# Designing a minibinder for a bacterial FeoC domain protein

The target is a bacterial transcriptional regulator, an HTH-type FeoC domain-containing protein.

Target sequence: MILNELKAAIESKNGATRQELARRFALSEDGIDAMLAVWIKKGVLSRQQYINAEDEVVRVRYVMNQVGSLAVNVTM

Starting binder: SNLSAEELVEKVMEIVREEDDEEELREKVERLMRERLGGLLGEEELRRVTDKYVVLAYIGMFAKKEGDWSIVDDFSSDEEAEEFLKEIGN

The two are predicted to dock like this:
Amino acid sequence: MILNELKAAIESKNGATRQELARRFALSEDGIDAMLAVWIKKGVLSRQQYINAEDEVVRVRYVMNQVGSLAVNVTM
Amino acid sequence: SNLSAEELVEKVMEIVREEDDEEELREKVERLMRERLGGLLGEEELRRVTDKYVVLAYIGMFAKKEGDWSIVDDFSSDEEAEEFLKEIGN
Repeated sequence: MILNELKAAIESKNGATRQELARRFALSEDGIDAMLAVWIKKGVLSRQQYINAEDEVVRVRYVMNQVGSLAVNVTM
Repeated sequence: SNLSAEELVEKVMEIVREEDDEEELREKVERLMRERLGGLLGEEELRRVTDKYVVLAYIGMFAKKEGDWSIVDDFSSDEEAEEFLKEIGN
């Protein structure tokens, strides 16, 4: 299923940009946001917004929540 | 006109309930949109509107296979989803 394929793509790449997902799955960026909201509501993914000095959103990236937890273990 | 966003949503959800294959689902939704809107919209606008209904169909298919139709209701009540659904209407 496409929702599972979207999640797998984000997991396999350690995150993915909205633009990359839209191109890969032949959907609009608004469509990607709408579909991935399902996973965000379930606590599986997080949306990261990259904002420039003019307070404009210049990139949106989706990441697995579990990846962040694993990164914390490297504190040495 | 003879078409409303509510009627199109209902027809898409009928396809979701009957279809078990996502490829067939997308094809049927695309055919429905061309049949109902193809004479009313230019090609670019038809593709944009069709994409929105395809997304709705994919979420409906996911809800059906999870056995939890509230996923569709929750989707339609989310702030982003509500804005997206408003853009689906004529």

However plausible they look, the structures and binding effects here are predicted, not measured.

## E22W

In the starting design, our first reference, Glu22 of binder helix 2 rests against target Met1 and Ile2 and hydrogen-bonds to the Ile2 backbone. What does tryptophan do here?

The mutant ranks far worse, with no reliable placement on the target. Losing the hydrogen bond while adding bulk is a likely cause.

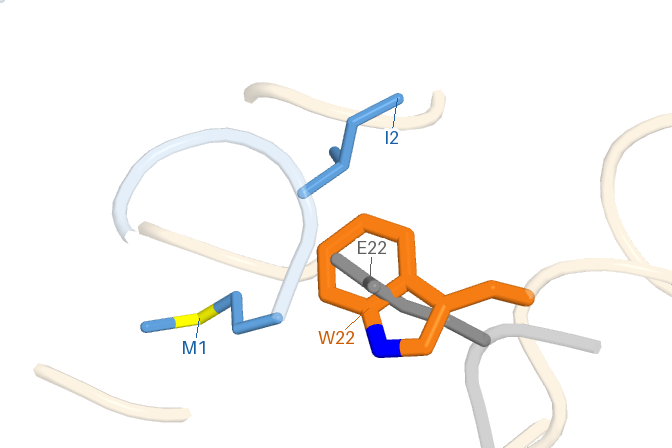
E22W beside target Met1 and Ile2, with the old side chain gray, the new one orange and target residues blue. Only one of the repeated predictions is pictured each time, with dashes for its possible hydrogen bonds; the text goes by what most predictions agree on, which may be fewer bonds.

## E22M

Can methionine, slimmer and more flexible than tryptophan, take over Glu22's contacts with target Met1 and Ile2?

It too ranks far worse, and no dependable complex emerges. This suggests that bulk alone is not the problem and that the carboxylate matters.

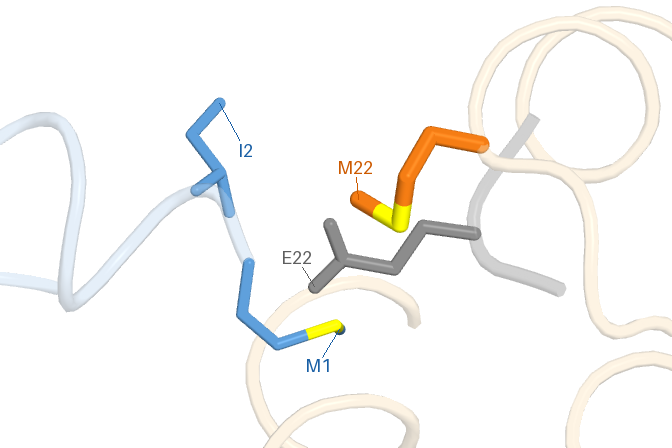
E22M beside target Met1 and Ile2.

## K65A

Lys65, on binder helix 3, touches target Met1. What happens when it shrinks to alanine?

The modelled interaction gets stronger, and this mutant becomes the reference. Ala65 still touches Met1, and binder Phe84 now meets target Gly31. The long charged side chain seems dispensable, though the source of the gain is uncertain.

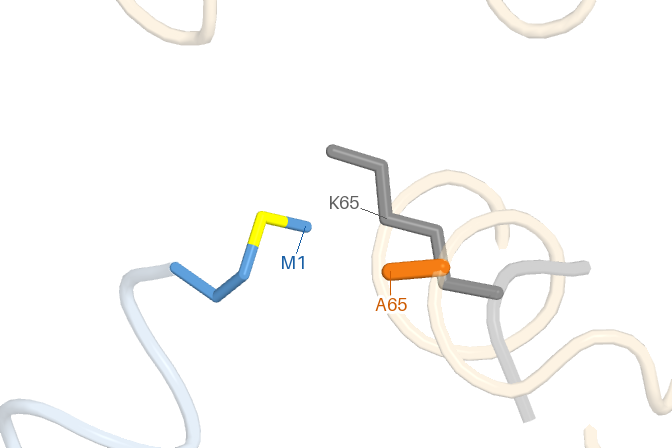
K65A beside target Met1.

## E22F

Binder Glu22 holds target Met1 and Ile2 but also lies near target Glu5, another negative charge. How does uncharged phenylalanine compare?

The design ranks far worse and has no trustworthy bound position. Any relief from repulsion is probably outweighed by losing the backbone hydrogen bond.

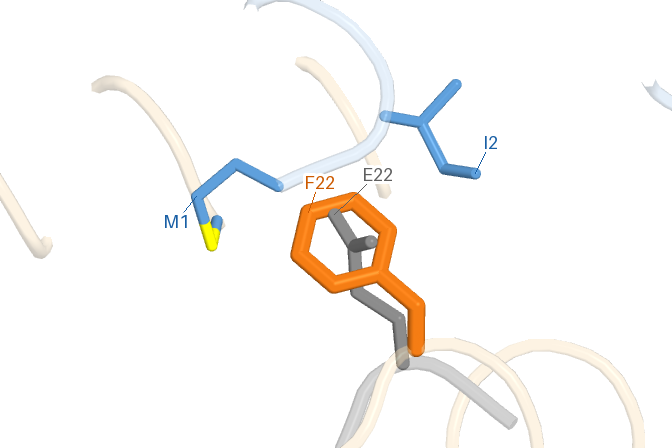
E22F laid onto the earlier design's pose, with target Met1 and Ile2.

## E22A

What if binder Glu22, with its hydrogen bond to target Ile2, is cut back to alanine?

The modelled interaction gets weaker. Ala22 touches Ile2 but loses target Met1 and the hydrogen bond, while binder Arg26 gains a bond to the target Phe25 backbone. Alanine may cost less than the larger replacements because it avoids crowding.

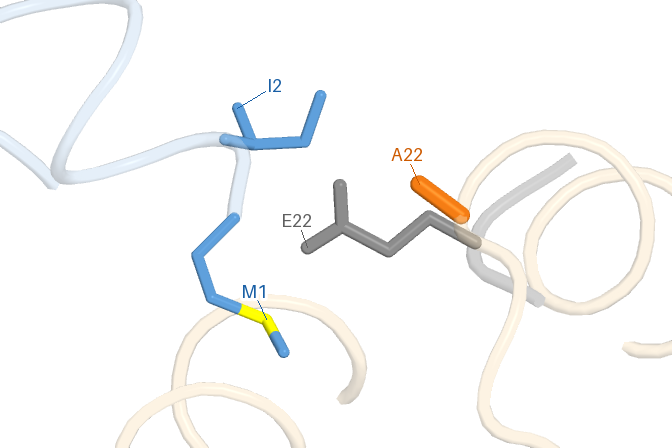
E22A beside target Met1 and Ile2.

## A65L/D74E

Binder Ala65 contacts target Met1, and Asp74 on helix 4 grazes target Lys41. What comes of lengthening both, to leucine and glutamate?

Together they rank far worse. Leu65 keeps Met1, Glu74 makes a backbone hydrogen bond with Lys41, and binder Arg26 bonds to the target Phe25 backbone. These contacts do not explain the drop, and neither swap can be blamed alone.

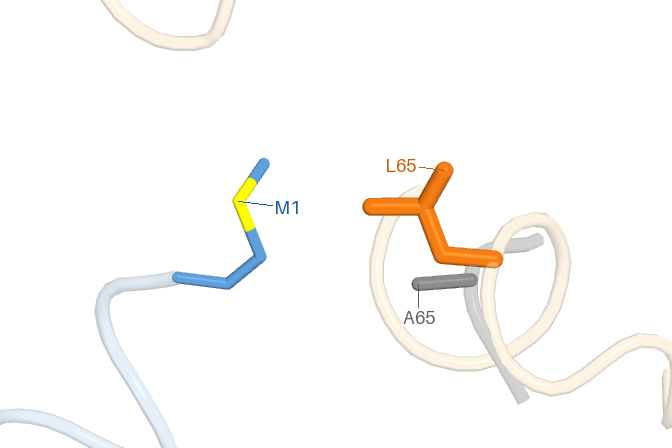
A65L beside target Met1.

## E22V/F62E

Binder Glu22 bonds to target Ile2, while Phe62 on helix 3 lies against target Leu3 and Trp39. How do valine at 22 and glutamate at 62 fare?

This mutant ranks far worse, without a credible bound arrangement. Either swap could be responsible: one removes a hydrogen-bonding group, and the other brings charge to a hydrophobic patch.

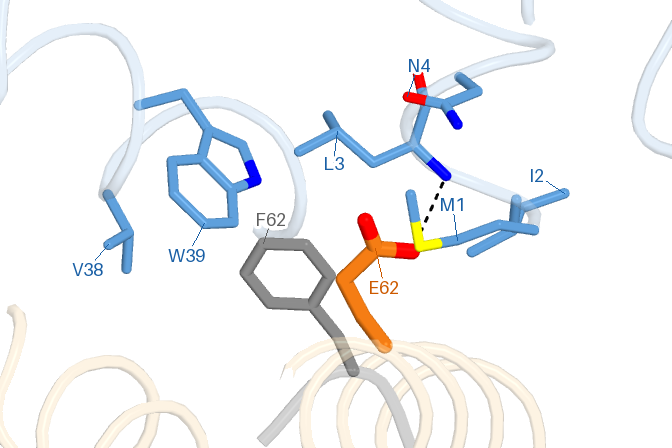
F62E with nearby target residues, including Leu3, Val38 and Trp39.

## Y58F/F75Y

Tyr58 on binder helix 3 covers target Ile2 and Met35, and Phe75, in a binder loop, covers target Ala34. What if the first ring loses a hydroxyl and the second gains one?

The ranking is essentially unchanged, so the reference stays. Both rings keep their partners, although binder Phe84 loses target Asp30 and Gly31. The rings probably matter more than the hydroxyls, unless opposing effects cancel.

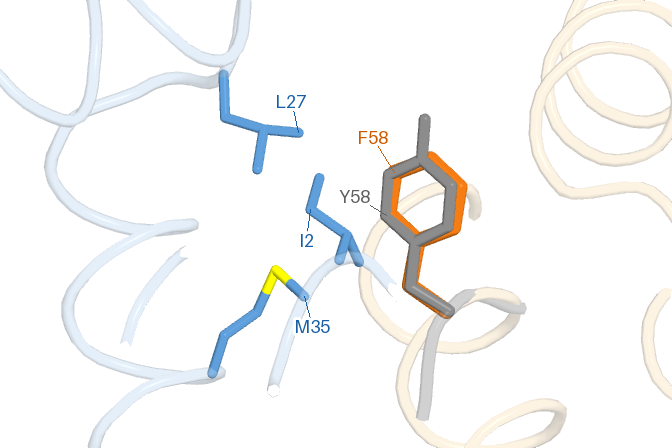
Y58F with target Ile2, Leu27 and Met35.

## D51E

Asp51 on binder helix 3 hydrogen-bonds to the side chain and backbone of target Ser28. Does glutamate, one carbon longer, make a difference?

It ranks better and is carried forward. Glu51 keeps those bonds and also nestles against target Leu27 and Ser28, plausibly thanks to its reach. Binder Asp74 gains a salt bridge to target Lys41, while binder Arg26, Val55 and Phe84 lose contacts with target Ala26, Gly31 and Asp30, respectively.

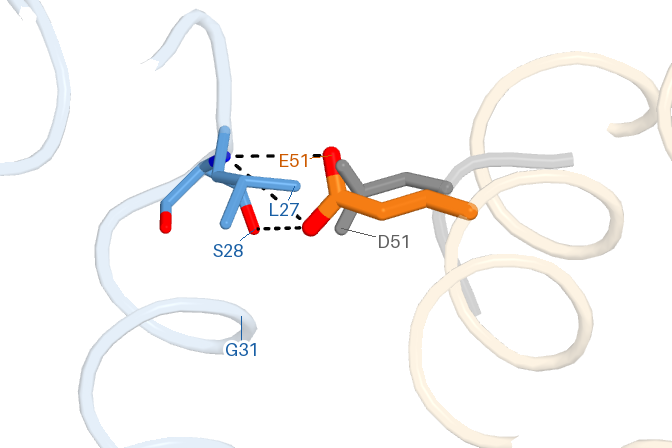
D51E with target Leu27, Ser28 and Gly31.

## E22K/F75Y

Binder Glu22 bonds to target Ile2 near the target's acidic Glu5, and binder Phe75 touches target Ala34. What follows from a positive lysine at 22 together with tyrosine at 75?

The modelled interaction gets much weaker. Lys22 forms a salt bridge with Glu5 but leaves target Met1 and Ile2. Tyr75 stays on Ala34, and binder Asp74 loses its bridge to target Lys41. Given the other swaps at 22, the new charge pair is probably a poor substitute for holding the backbone.

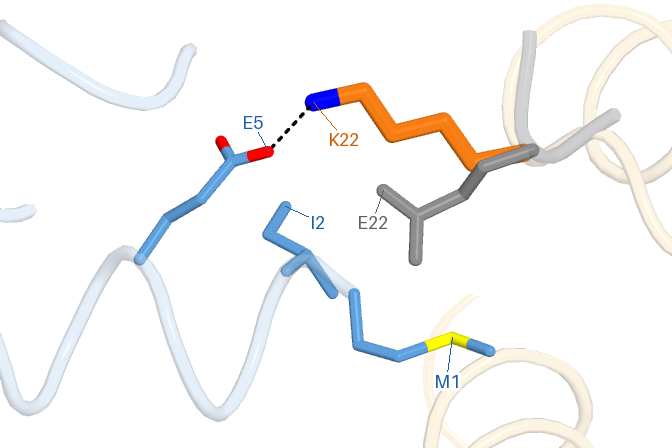
E22K with target Met1, Ile2 and Glu5.

## F75Y/S77P

In the binder loop, Phe75 sits on target Ala34, while Ser77 has no lasting target contact. How do tyrosine and proline perform in their places?

The pair ranks better, giving a new reference. Tyr75 keeps Ala34, Pro77 has no regular partner, and binder Lys52 gains a salt bridge to target Asp30. Proline may stiffen the loop, but neither swap is tested alone.

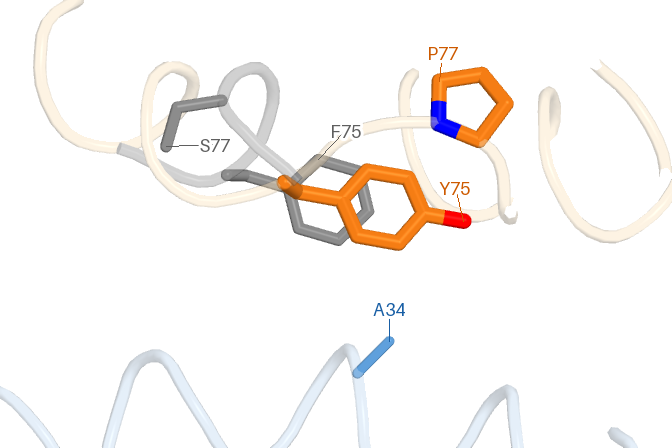
F75Y/S77P with target Ala34.

## E51W/Y75V

Binder Glu51 engages target Leu27 and Ser28, and binder Tyr75 covers target Ala34. What if the first grows to tryptophan and the second shrinks to valine?

The result ranks far worse. Trp51 retains Leu27 and a hydrogen bond to Ser28 but loses the backbone bond. Val75 leaves Ala34 and only brushes target Val38, and target Met35 trades binder Val55 for Ile59. Losing either the carboxylate or the loop's ring could explain the decline.

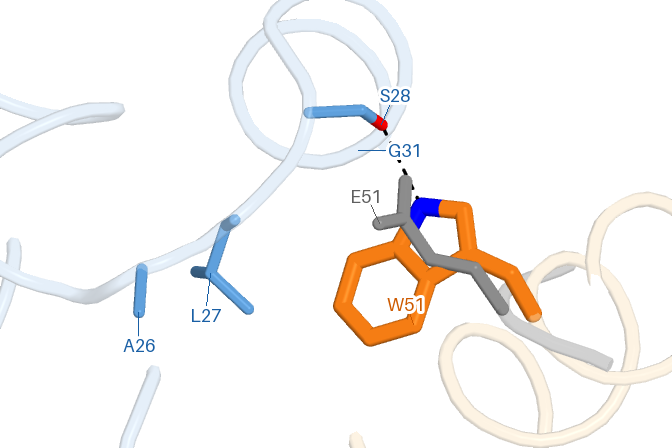
E51W with target Ala26, Leu27, Ser28 and Gly31.

## E87V

Glu87 on binder helix 5 makes no consistent contact with the target. Does a valine there matter?

The modelled interaction weakens. Val87 also lacks a partner, but contacts shift elsewhere: binder Glu22 loses target Met1, and the bridge from binder Lys52 to target Asp30 disappears. Binder Tyr58 picks up Met1, and binder Arg26 bonds to the target Phe25 and Ala26 backbones. Valine suits helices poorly, so the effect may be indirect.

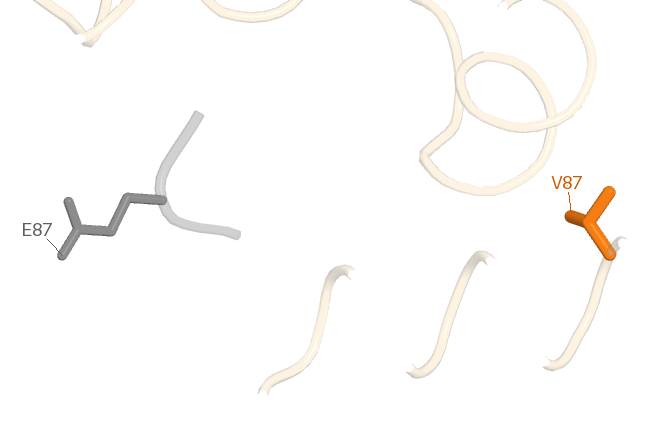
E87V with the old binder laid onto the new pose and no target residue close enough to draw.

## D78N

Asp78, in the binder loop, has no stable partner on the target. What does neutral asparagine change?

The mutant ranks about level and is not kept. Asn78 finds no partner either, suggesting that this charge matters little.

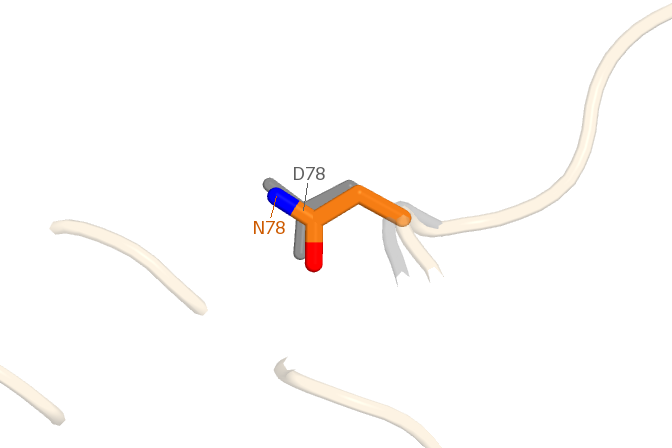
D78N, with no target residue close enough to draw.

## I59D

Ile59 on binder helix 3 leans on target Val38. What is the effect of putting aspartate there?

This swap ranks far worse, and the binder has no convincing position on the target. A short, charged side chain probably cannot replace the hydrophobic contact, and burying it would mean stripping away its water.

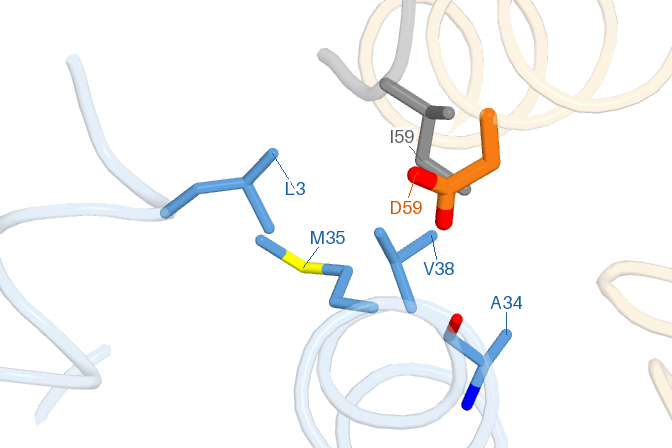
I59D with target Leu3, Ala34, Met35 and Val38.

## K52L

Lys52 on binder helix 3 forms a salt bridge with target Asp30. How does the design respond to leucine?

Its ranking hardly moves, and the reference keeps lysine. Leu52 makes no persistent target contact, so the bridge appears to add little, perhaps because water competes for both charges.

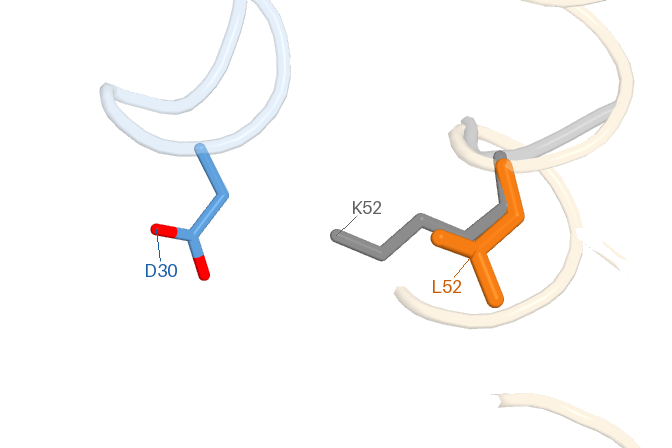
K52L beside target Asp30.

## A65K

Binder Ala65 touches target Met1. What happens if the original lysine returns?

The mutant ranks about the same, so alanine stays. Lys65 touches Met1, while binder Met61 loses that contact. Alanine's earlier advantage apparently depends on the surrounding design.

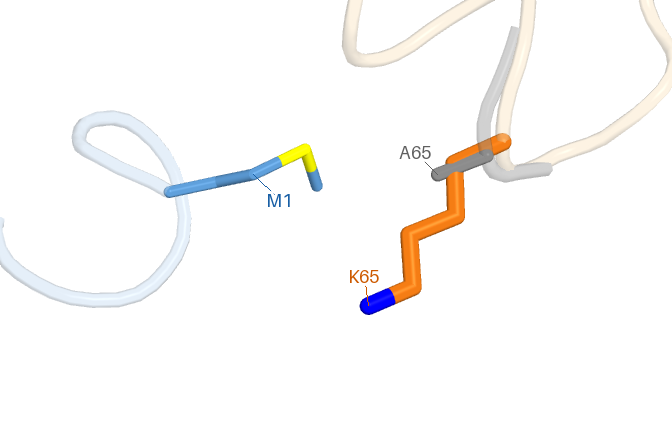
A65K beside target Met1.

## D51E/K65A/F75Y/S77P

The best design overall carries these four swaps and ranks far better than the start, with a confidently predicted interface.

Final binder: SNLSAEELVEKVMEIVREEDDEEELREKVERLMRERLGGLLGEEELRRVTEKYVVLAYIGMFAKAEGDWSIVDDYSPDEEAEEFLKEIGN

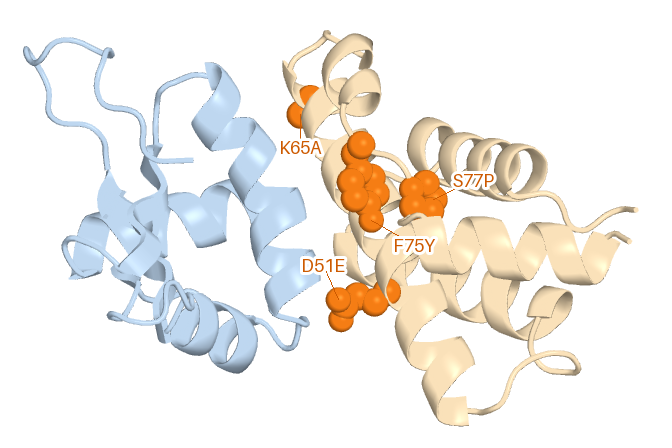
The whole final complex, with the target pale blue, the binder pale orange and the side chains that differ from the start as orange spheres.

## What this target wants from a binder

The predictions favor a hydrophobic face on binder helix 3, where Val55, Tyr58, Ile59 and Phe62 cover target Ile2, Leu3, Met35, Val38 and Trp39. They also favor a glutamate on each side of this face: Glu22 to bond to the target Ile2 backbone, and Glu51 to engage target Leu27 and Ser28. An aromatic ring at binder position 75 appears to suit target Ala34, while the charges at 52 and 78 seem optional.

The models argue most consistently against replacing binder Glu22, and also against an acid at 59. Glutamate at 62, tryptophan at 51, valine at 75, leucine at 65 and glutamate at 74 all deserve caution, though each is seen only alongside another swap. Valine at 87 is disfavored too, a reminder that a position with no regular target contact can still affect predicted binding.